The target is a ParE-like toxin domain-containing protein from Vibrionaceae, and the sequence here may be just one domain of it. The binding site spans strands with exposed hydrophobic side chains, neighbouring helices bearing positive charges, and adjoining loops.

Target sequence: MGKHLSIKIGNLPRTFKKSLSGMPPEIAKKARNITQQIASGTPTGEFEAKRLTINRKVLSFKIGSRYRMLMAETPNGIEPWMCCSHEDYNKIYMRISTS

Starting nanobody (VHH): QVQLVETGGGLVQPGGSLRLSCTASGFTFIFYAMNWVRQAPGKGLEWLSGIEGINGDTYYADSVKGRFTISRDNAKNTLYLQMNSLQPDDTAVYFCAKDAYIADNSEGDLSALAYWGQGTQVTVSS

Folding the sequences together gives this model.
């Protein structure tokens, strides 16, 4: 369950788009490509997505060596959440464990 | 089942202050932006303020900027609105509302708000 993107590519959420605009262009492009393929039906496992131990609803995708994209399973399906650096990911990781 | 319950409304004199609370359940609170919206008697809905989940960024309508402060306590699943310098035209039913998607914020787009509370009445009168 939750393997389909719940949001159309042409109408990505504002905060997700903001996170991409803060990334290097090649990282943002890769994140968009992965998101587009998932929206088209490609299973998340093809991109080696990993569920976070501290919150099994969160999926993490490695983008290059220093970046991650996060998505989450919600009642609507899989939703894109954010793209972030490794350093920011560690801060986010600590905060979502309290949920 | 998403539930949003507003409390803290009441009667206050002009220039006074109130703090509204909204207790949330049925969803992972920290994932979602949360909003305050009001409806004055005989008027349409007016978006007032929003706050993003994890990063906590805040947004305000010009009509309340500087007087109202939005905040959230993710450990208590509670959203707050501190309202200062209240005037009679702030009289309204105040609603707590949840964005539909985890990485979005309405920034005044009421159509993006998927779930609403029942509202709490604020009356500013001498």
């Amino acid at each position: 369950m939750g393997k389909h993107l719940s949001i159309k590519i042409g109408n990505l959420p504002r905060t997700f788009k903001k996170s991409l605009s803060g990334m290097p262009p090649e990282i943002a492009k890769k994140a968009r490509n992965i998101t587009q393929q998932i929206a088209s039906g490609t299973p998340t496992g093809e991109f080696e997505a990993k569920r976070l131990t501290i919150n099994r609803k969160v999926l993490s995708f490695k983008i290059g060596s220093r970046y991650r994209m996060l998505m989450a399973e919600t009642p609507n399906g899989i939703e894109p959440w954010m793209c972030c650096s490794h350093e920011d990911y560690n801060k986010i990781y600590m905060r979502i464990s309290t949920s | 089942q998403v539930q949003l319950v507003e409390t803290g409304g009441g009667l206050v004199q002009p220039g006074g202050s109130l703090r509204l609370s909204c207790t949330a359940s049925g969803f992972t609170f920290i994932f979602y932006a949360m909003n305050w919206v009001r409806q004055a008697p005989g008027k349409g809905l007016e978006w007032l303020s929003g706050i993003e989940g994890i990063n906590g960024d805040t947004y305000y309508a010009d009509s309340v900027k500087g007087r109202f402060t939005i905040s959230r306590d993710n450990a208590k699943n509670t959203l707050y609105l501190q309202m200062n310098s209240l005037q009679p035209d702030d009289t309204a039913v105040y609603f707590c509302a949840k964005d539909a998607y985890i990485a979005d914020n309405s920034e005044g787009d009421l159509s993006a708000l998927a779930y609403w509370g029942q509202g709490t009445q604020v009356t500013v009168s001498s």

All structures and binding outcomes here are computed, and none has been measured. Numbering runs sequentially along each chain and follows no antibody scheme. Each substitution is made on the incumbent, the best design so far.

## Round 1: position 104

The variant with asparagine in place of Asp104 is predicted to bind better and becomes the incumbent. Either CDR3 residue rests on target Pro13 and hydrogen-bonds to the backbone of target Arg14, so the contacts don't explain the gain. A neutral amide may simply cost less to withdraw from water.

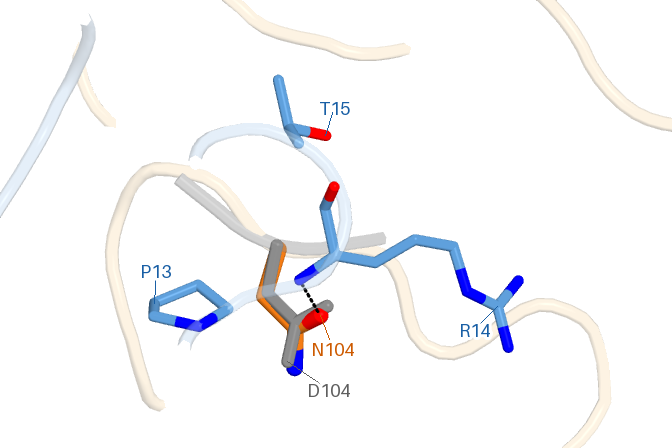
Asparagine (orange) in place of Asp104 (gray), with target Pro13, Arg14 and Thr15 in blue. Throughout, dashed lines are the polar contacts of just the one model drawn; the text follows the consensus of the predictions, so the two can differ.

## Round 2: position 104

With methionine in place of Asn104, the modelled complex appears far less stable than the incumbent. No reliable binding arrangement emerges. Methionine is longer and lacks the amide, so it plausibly forfeits the bond to the target's Arg14 backbone. Asn104 stays.

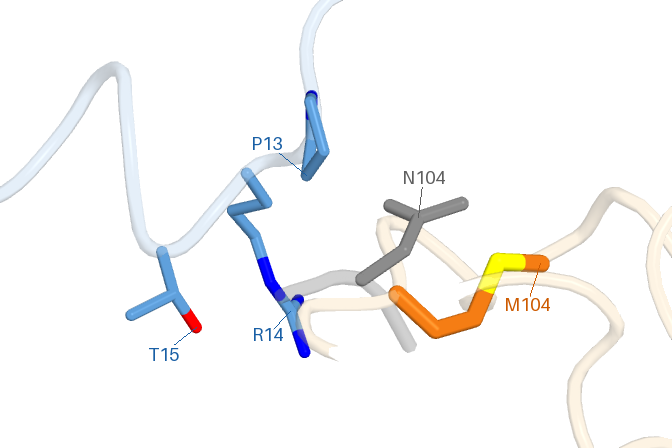
Methionine in place of Asn104, beside target Pro13, Arg14 and Thr15.

## Round 3: position 100

Predicted binding with valine in place of Ala100 trails that of the incumbent. This CDR3 alanine only grazes target Asn76, and the variant cannot be placed with confidence. A branched side chain might disturb the loop's shape, though the contacts don't show this. Alanine is kept.

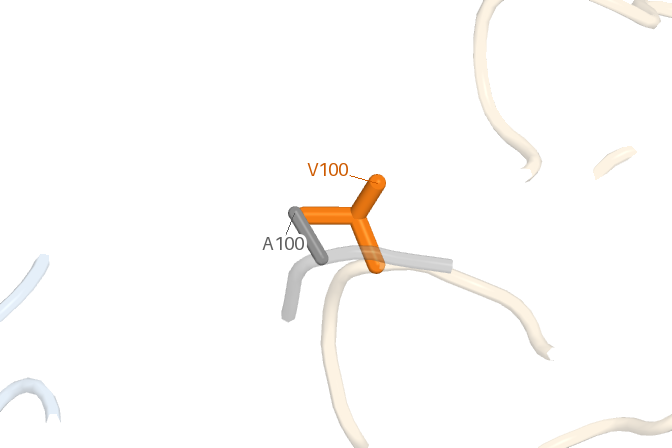
Valine in place of Ala100, with no target residue close enough to draw.

## Round 4: position 31

Judged against the incumbent, tyrosine in place of Phe31 confers greatly diminished predicted binding. The CDR1 phenylalanine nestles among target Lys57, Val58, Ala72 and Trp81, while the variant finds no convincing fit. The likely cost is burying a hydroxyl in a largely nonpolar patch. Phe31 stays.

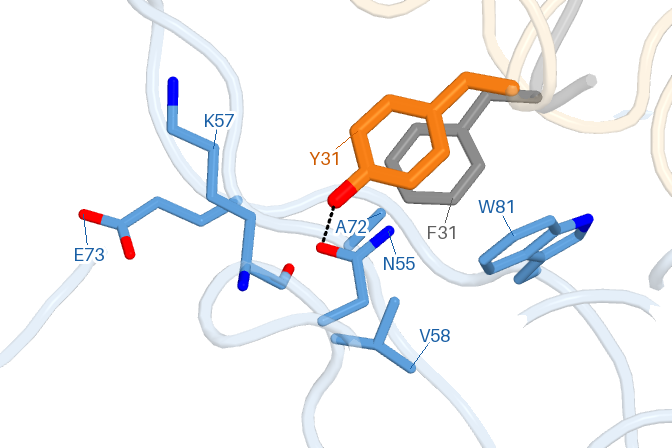
Tyrosine in place of Phe31, near target residues including Lys57, Val58, Ala72 and Trp81.

## Round 5: position 101

One would expect lysine in place of Tyr101 to give tighter binding, and it is carried forward. The CDR3 tyrosine lies against target Ile7 and Glu79, whereas lysine merely brushes target Asn11 and Glu79. Binder Ile30 gains contact with target Ile96, though binder Ile102 loses its backbone hydrogen bond to Glu79. A positive charge near that glutamate may help, but no salt bridge appears.

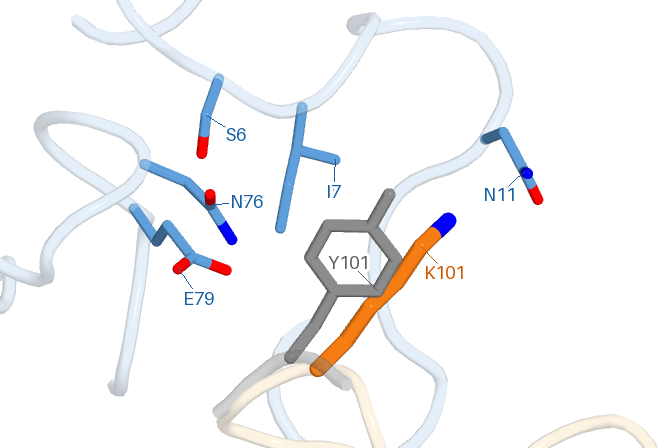
Lysine in place of Tyr101, near target residues including Ile7, Asn11 and Glu79.

## Round 6: position 32

Modelled here is leucine in place of Tyr32, and it appears to impair binding severely. The CDR1 tyrosine hardly reaches target Thr74, yet without it the nanobody has no dependable placement. So light a contact cannot explain the loss, and the ring may instead support the binder's own loops. Tyr32 remains.

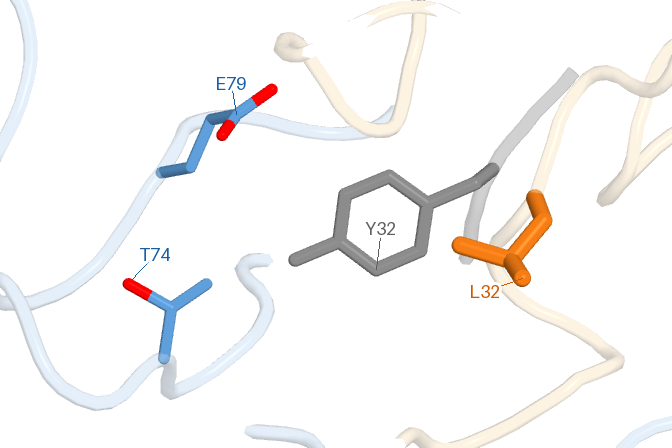
Leucine in place of Tyr32, with target Thr74 and Glu79.

## Round 7: position 102

The variant with valine in place of Ile102 is predicted to bind far better and takes over as incumbent. Valine keeps this CDR3 position seated on target Ala72, Glu79 and Trp81 and recovers the backbone hydrogen bond to Glu79. Binder Lys101, Asn104 and Asn105 also gain hydrogen bonds, to target Asn11, Thr15 and Arg14 respectively. Trimming a carbon seems to let the whole loop settle.

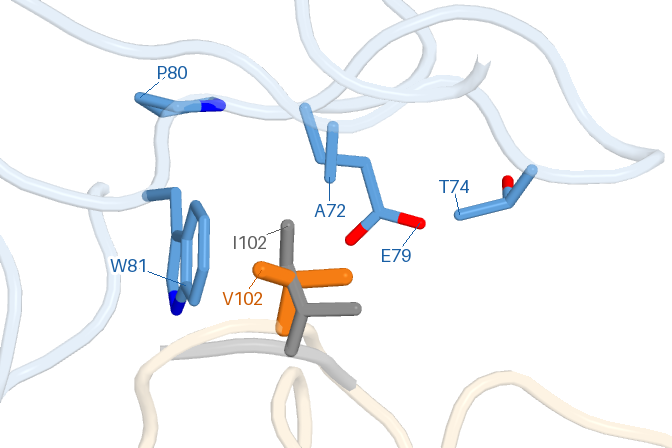
Valine in place of Ile102, near target residues including Ala72, Glu79 and Trp81.

## Round 8: position 28

Carrying tyrosine in place of Thr28, the computed complex appears much less stable. The CDR1 threonine skims target Asn55 and Lys57. Tyrosine leans on Lys57 and binder Ile54 picks up target Met82, but binder Ile30 leaves target Ile96 and binder Asn104 loses its backbone bond to target Thr15. Extra bulk at the rim may tilt the nanobody, and Thr28 is retained.

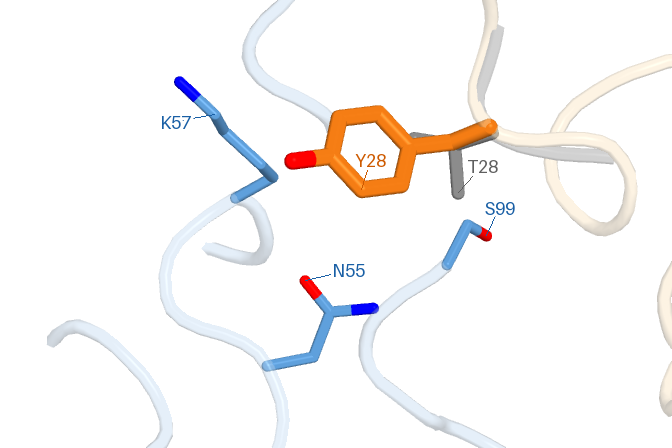
Tyrosine in place of Thr28, with target Asn55, Lys57 and Ser99.

## Round 9: position 57

Predicted binding with isoleucine in place of Asp57 resembles that of the incumbent, which stands. This CDR2 position's salt bridge with target Lys18 dwindles to a glancing contact, while CDR3 hydrogen bonds reshuffle. The bridge may be dispensable because binder Glu52 pairs with the same lysine.

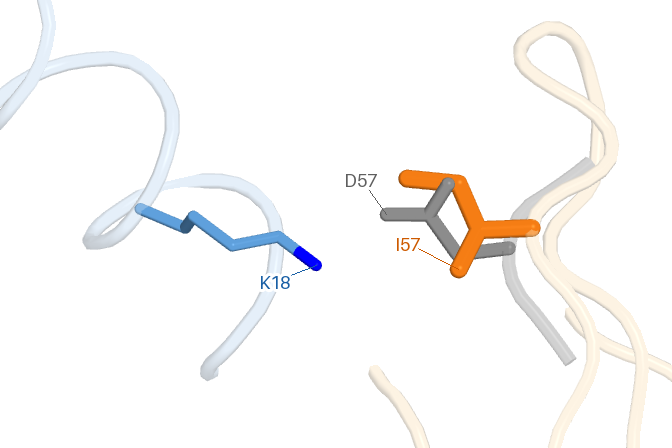
Isoleucine in place of Asp57, beside target Lys18.

## Round 10: position 102

Against the incumbent, phenylalanine in place of Val102 confers diminished predicted binding. The ring adds contact with target Pro13 and Thr74, but the backbone bond to target Glu79 goes. So do the bonds from binder Lys101 and Ala103 to the backbones of target Asn11 and Phe16. As with isoleucine, a larger side chain seems to hinder the loop's seating. Valine stays.

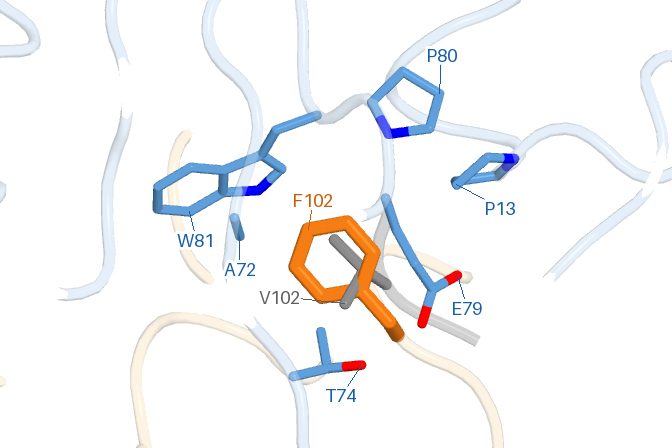
Phenylalanine in place of Val102, near target residues including Pro13, Thr74, Glu79 and Trp81.

## Round 11: position 105

One would expect the variant with serine in place of Asn105 to bind about as tightly as the incumbent. Serine gives up asparagine's packing against target Arg14 but keeps the backbone hydrogen bond to it, suggesting that packing at this CDR3 position adds little. Asn105 is kept.

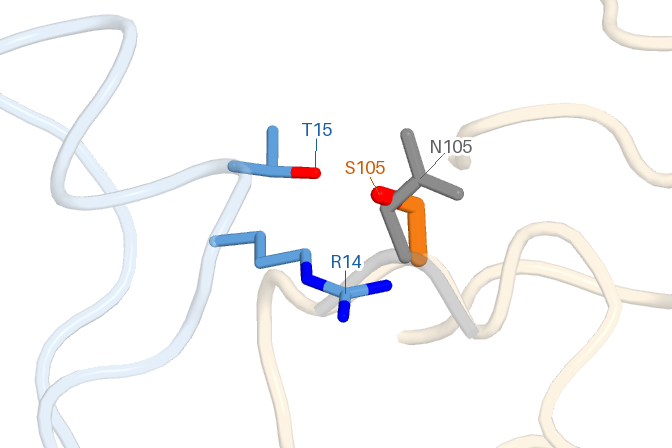
Serine in place of Asn105, with target Arg14 and Thr15.

## Round 12: position 30

Tyrosine in place of Ile30 appears, as modelled, to impair binding. It preserves this CDR1 position's contacts with target Trp81 and Ile96, reaches target Ser99 and hydrogen-bonds to target Asn55. However, binder Ile54 parts from target Ile92, and binder Asn104 loses its backbone bond to target Thr15. Accommodating the ring may spoil the fit elsewhere. Ile30 remains.

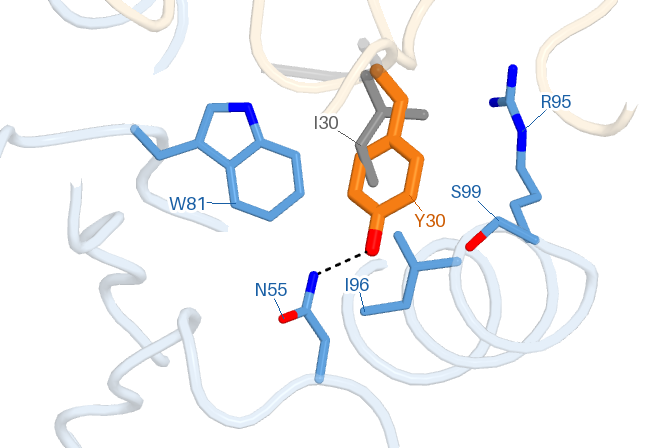
Tyrosine in place of Ile30, near target residues including Asn55, Trp81, Ile96 and Ser99.

## Round 13: position 54

The variant with methionine in place of Ile54 is predicted to bind about equally well, so isoleucine stays. Both CDR2 residues cover target Trp81, Ile92, Arg95 and Ile96. Methionine adds target Met82 but drops the backbone hydrogen bond to Arg95, plausibly an even trade on this mostly hydrophobic surface.

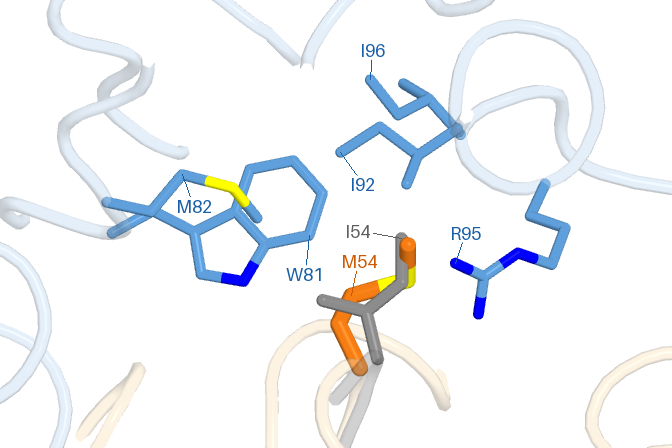
Methionine in place of Ile54, among target Trp81, Met82, Ile92, Arg95 and Ile96.

## Round 14: position 101

With tyrosine back in place of Lys101, the modelled complex appears less stable than the incumbent. Tyrosine regains target Ile7 but sacrifices lysine's hydrogen bond to the backbone of target Asn11, and binder Asn104 loses its bond to target Thr15. Lysine is thus favored with either isoleucine or valine next door, and it stays.

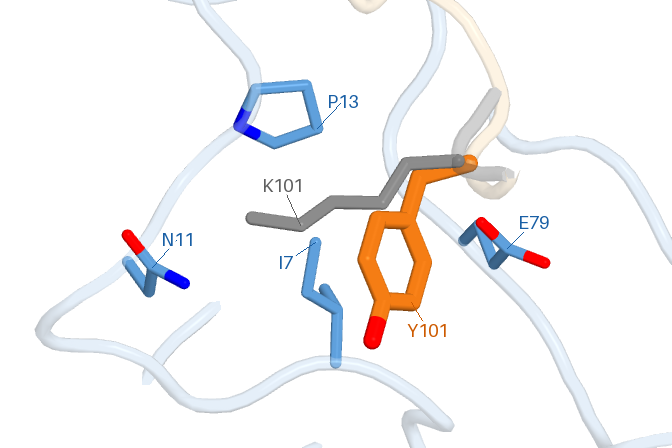
Tyrosine in place of Lys101, with target Ile7, Asn11, Pro13 and Glu79.

## Round 15: position 105

Computed binding with aspartate in place of Asn105 falls far behind that of the incumbent. Aspartate forms a salt bridge with target Arg14, but the backbone bond to that arginine disappears, as does binder Asn104's bond to target Thr15. The charge pair may pull the loop out of register. Asparagine is retained.

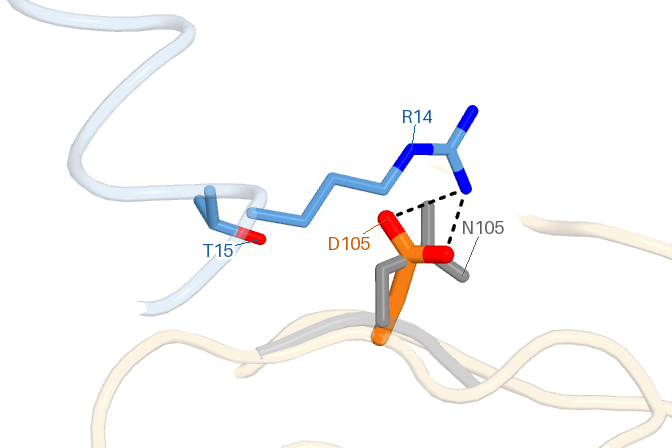
Aspartate in place of Asn105, beside target Arg14 and Thr15.

## Round 16: position 105

Judged against the incumbent, proline in place of Asn105 gives much weaker predicted binding and is dropped. The backbone bond to target Arg14 survives, without the packing. Over in CDR2, binder Glu52 and Tyr59 lose their bonds to target Lys18, and binder Ile54 leaves target Ile92. Since serine is tolerated, proline's rigid backbone is a likelier cause than the missing amide.

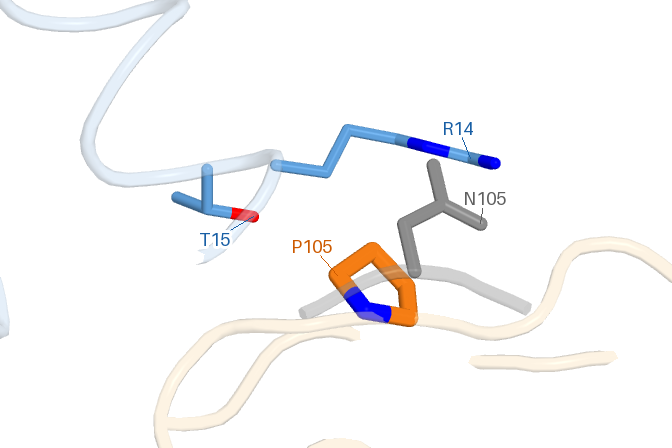
Proline in place of Asn105, near target Arg14 and Thr15.

## Round 17: position 59

One would expect phenylalanine in place of Tyr59 to leave binding about as tight. Removing the hydroxyl reduces this CDR2 residue's hydrogen bond with target Lys18 to a faint touch. That bond apparently adds little, perhaps because the lysine has other partners. The incumbent stands.

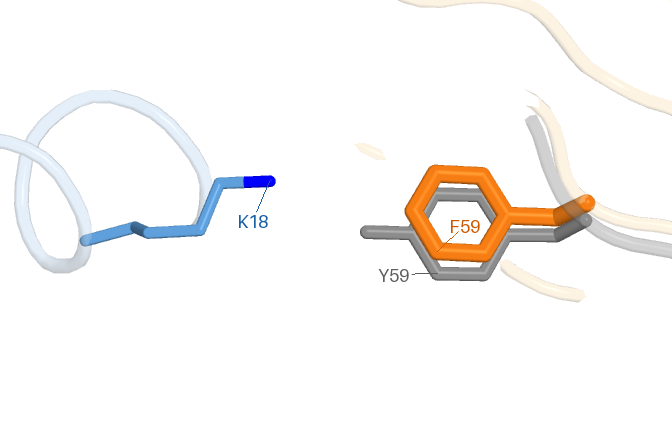
Phenylalanine in place of Tyr59, beside target Lys18.

## The resulting design

The best design carries asparagine in place of Asp104, lysine in place of Tyr101 and valine in place of Ile102. Its interface is confidently modelled, and it is predicted to bind far better than the starting nanobody.

Final sequence: QVQLVETGGGLVQPGGSLRLSCTASGFTFIFYAMNWVRQAPGKGLEWLSGIEGINGDTYYADSVKGRFTISRDNAKNTLYLQMNSLQPDDTAVYFCAKDAKVANNSEGDLSALAYWGQGTQVTVSS

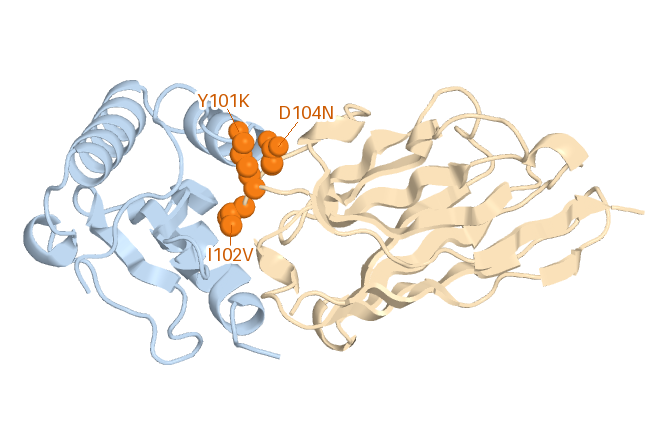
The whole final complex, with the target pale blue, the binder pale orange and the substituted side chains as orange spheres.

The predictions favor a binder whose CDR3 lies close enough to hydrogen-bond, largely through backbone atoms, with target Asn11, Arg14, Thr15, Phe16 and Glu79. In the binder, that means lysine at 101, a compact valine at 102, a short polar residue at 104 (preferably asparagine), and neutral asparagine or serine at 105. Binder Ala103 pairs backbone to backbone with the target and binder Glu107 forms a salt bridge with target Arg14, though neither is varied here.

Around target Trp81, the models favor hydrophobic binder residues: isoleucine at 30, phenylalanine at 31, and isoleucine or methionine at 54. Target Lys18 looks more forgiving, since its bond to either binder Asp57 or Tyr59 can go with binder Glu52 in place.

The binder changes to avoid, on these predictions, are extra bulk at 28, 30, 100 or 102, a hydroxyl on Phe31, leucine at 32, methionine at 104, and aspartate or proline at 105. A new local contact tends not to pay when it comes at the expense of CDR3's backbone hydrogen bonds.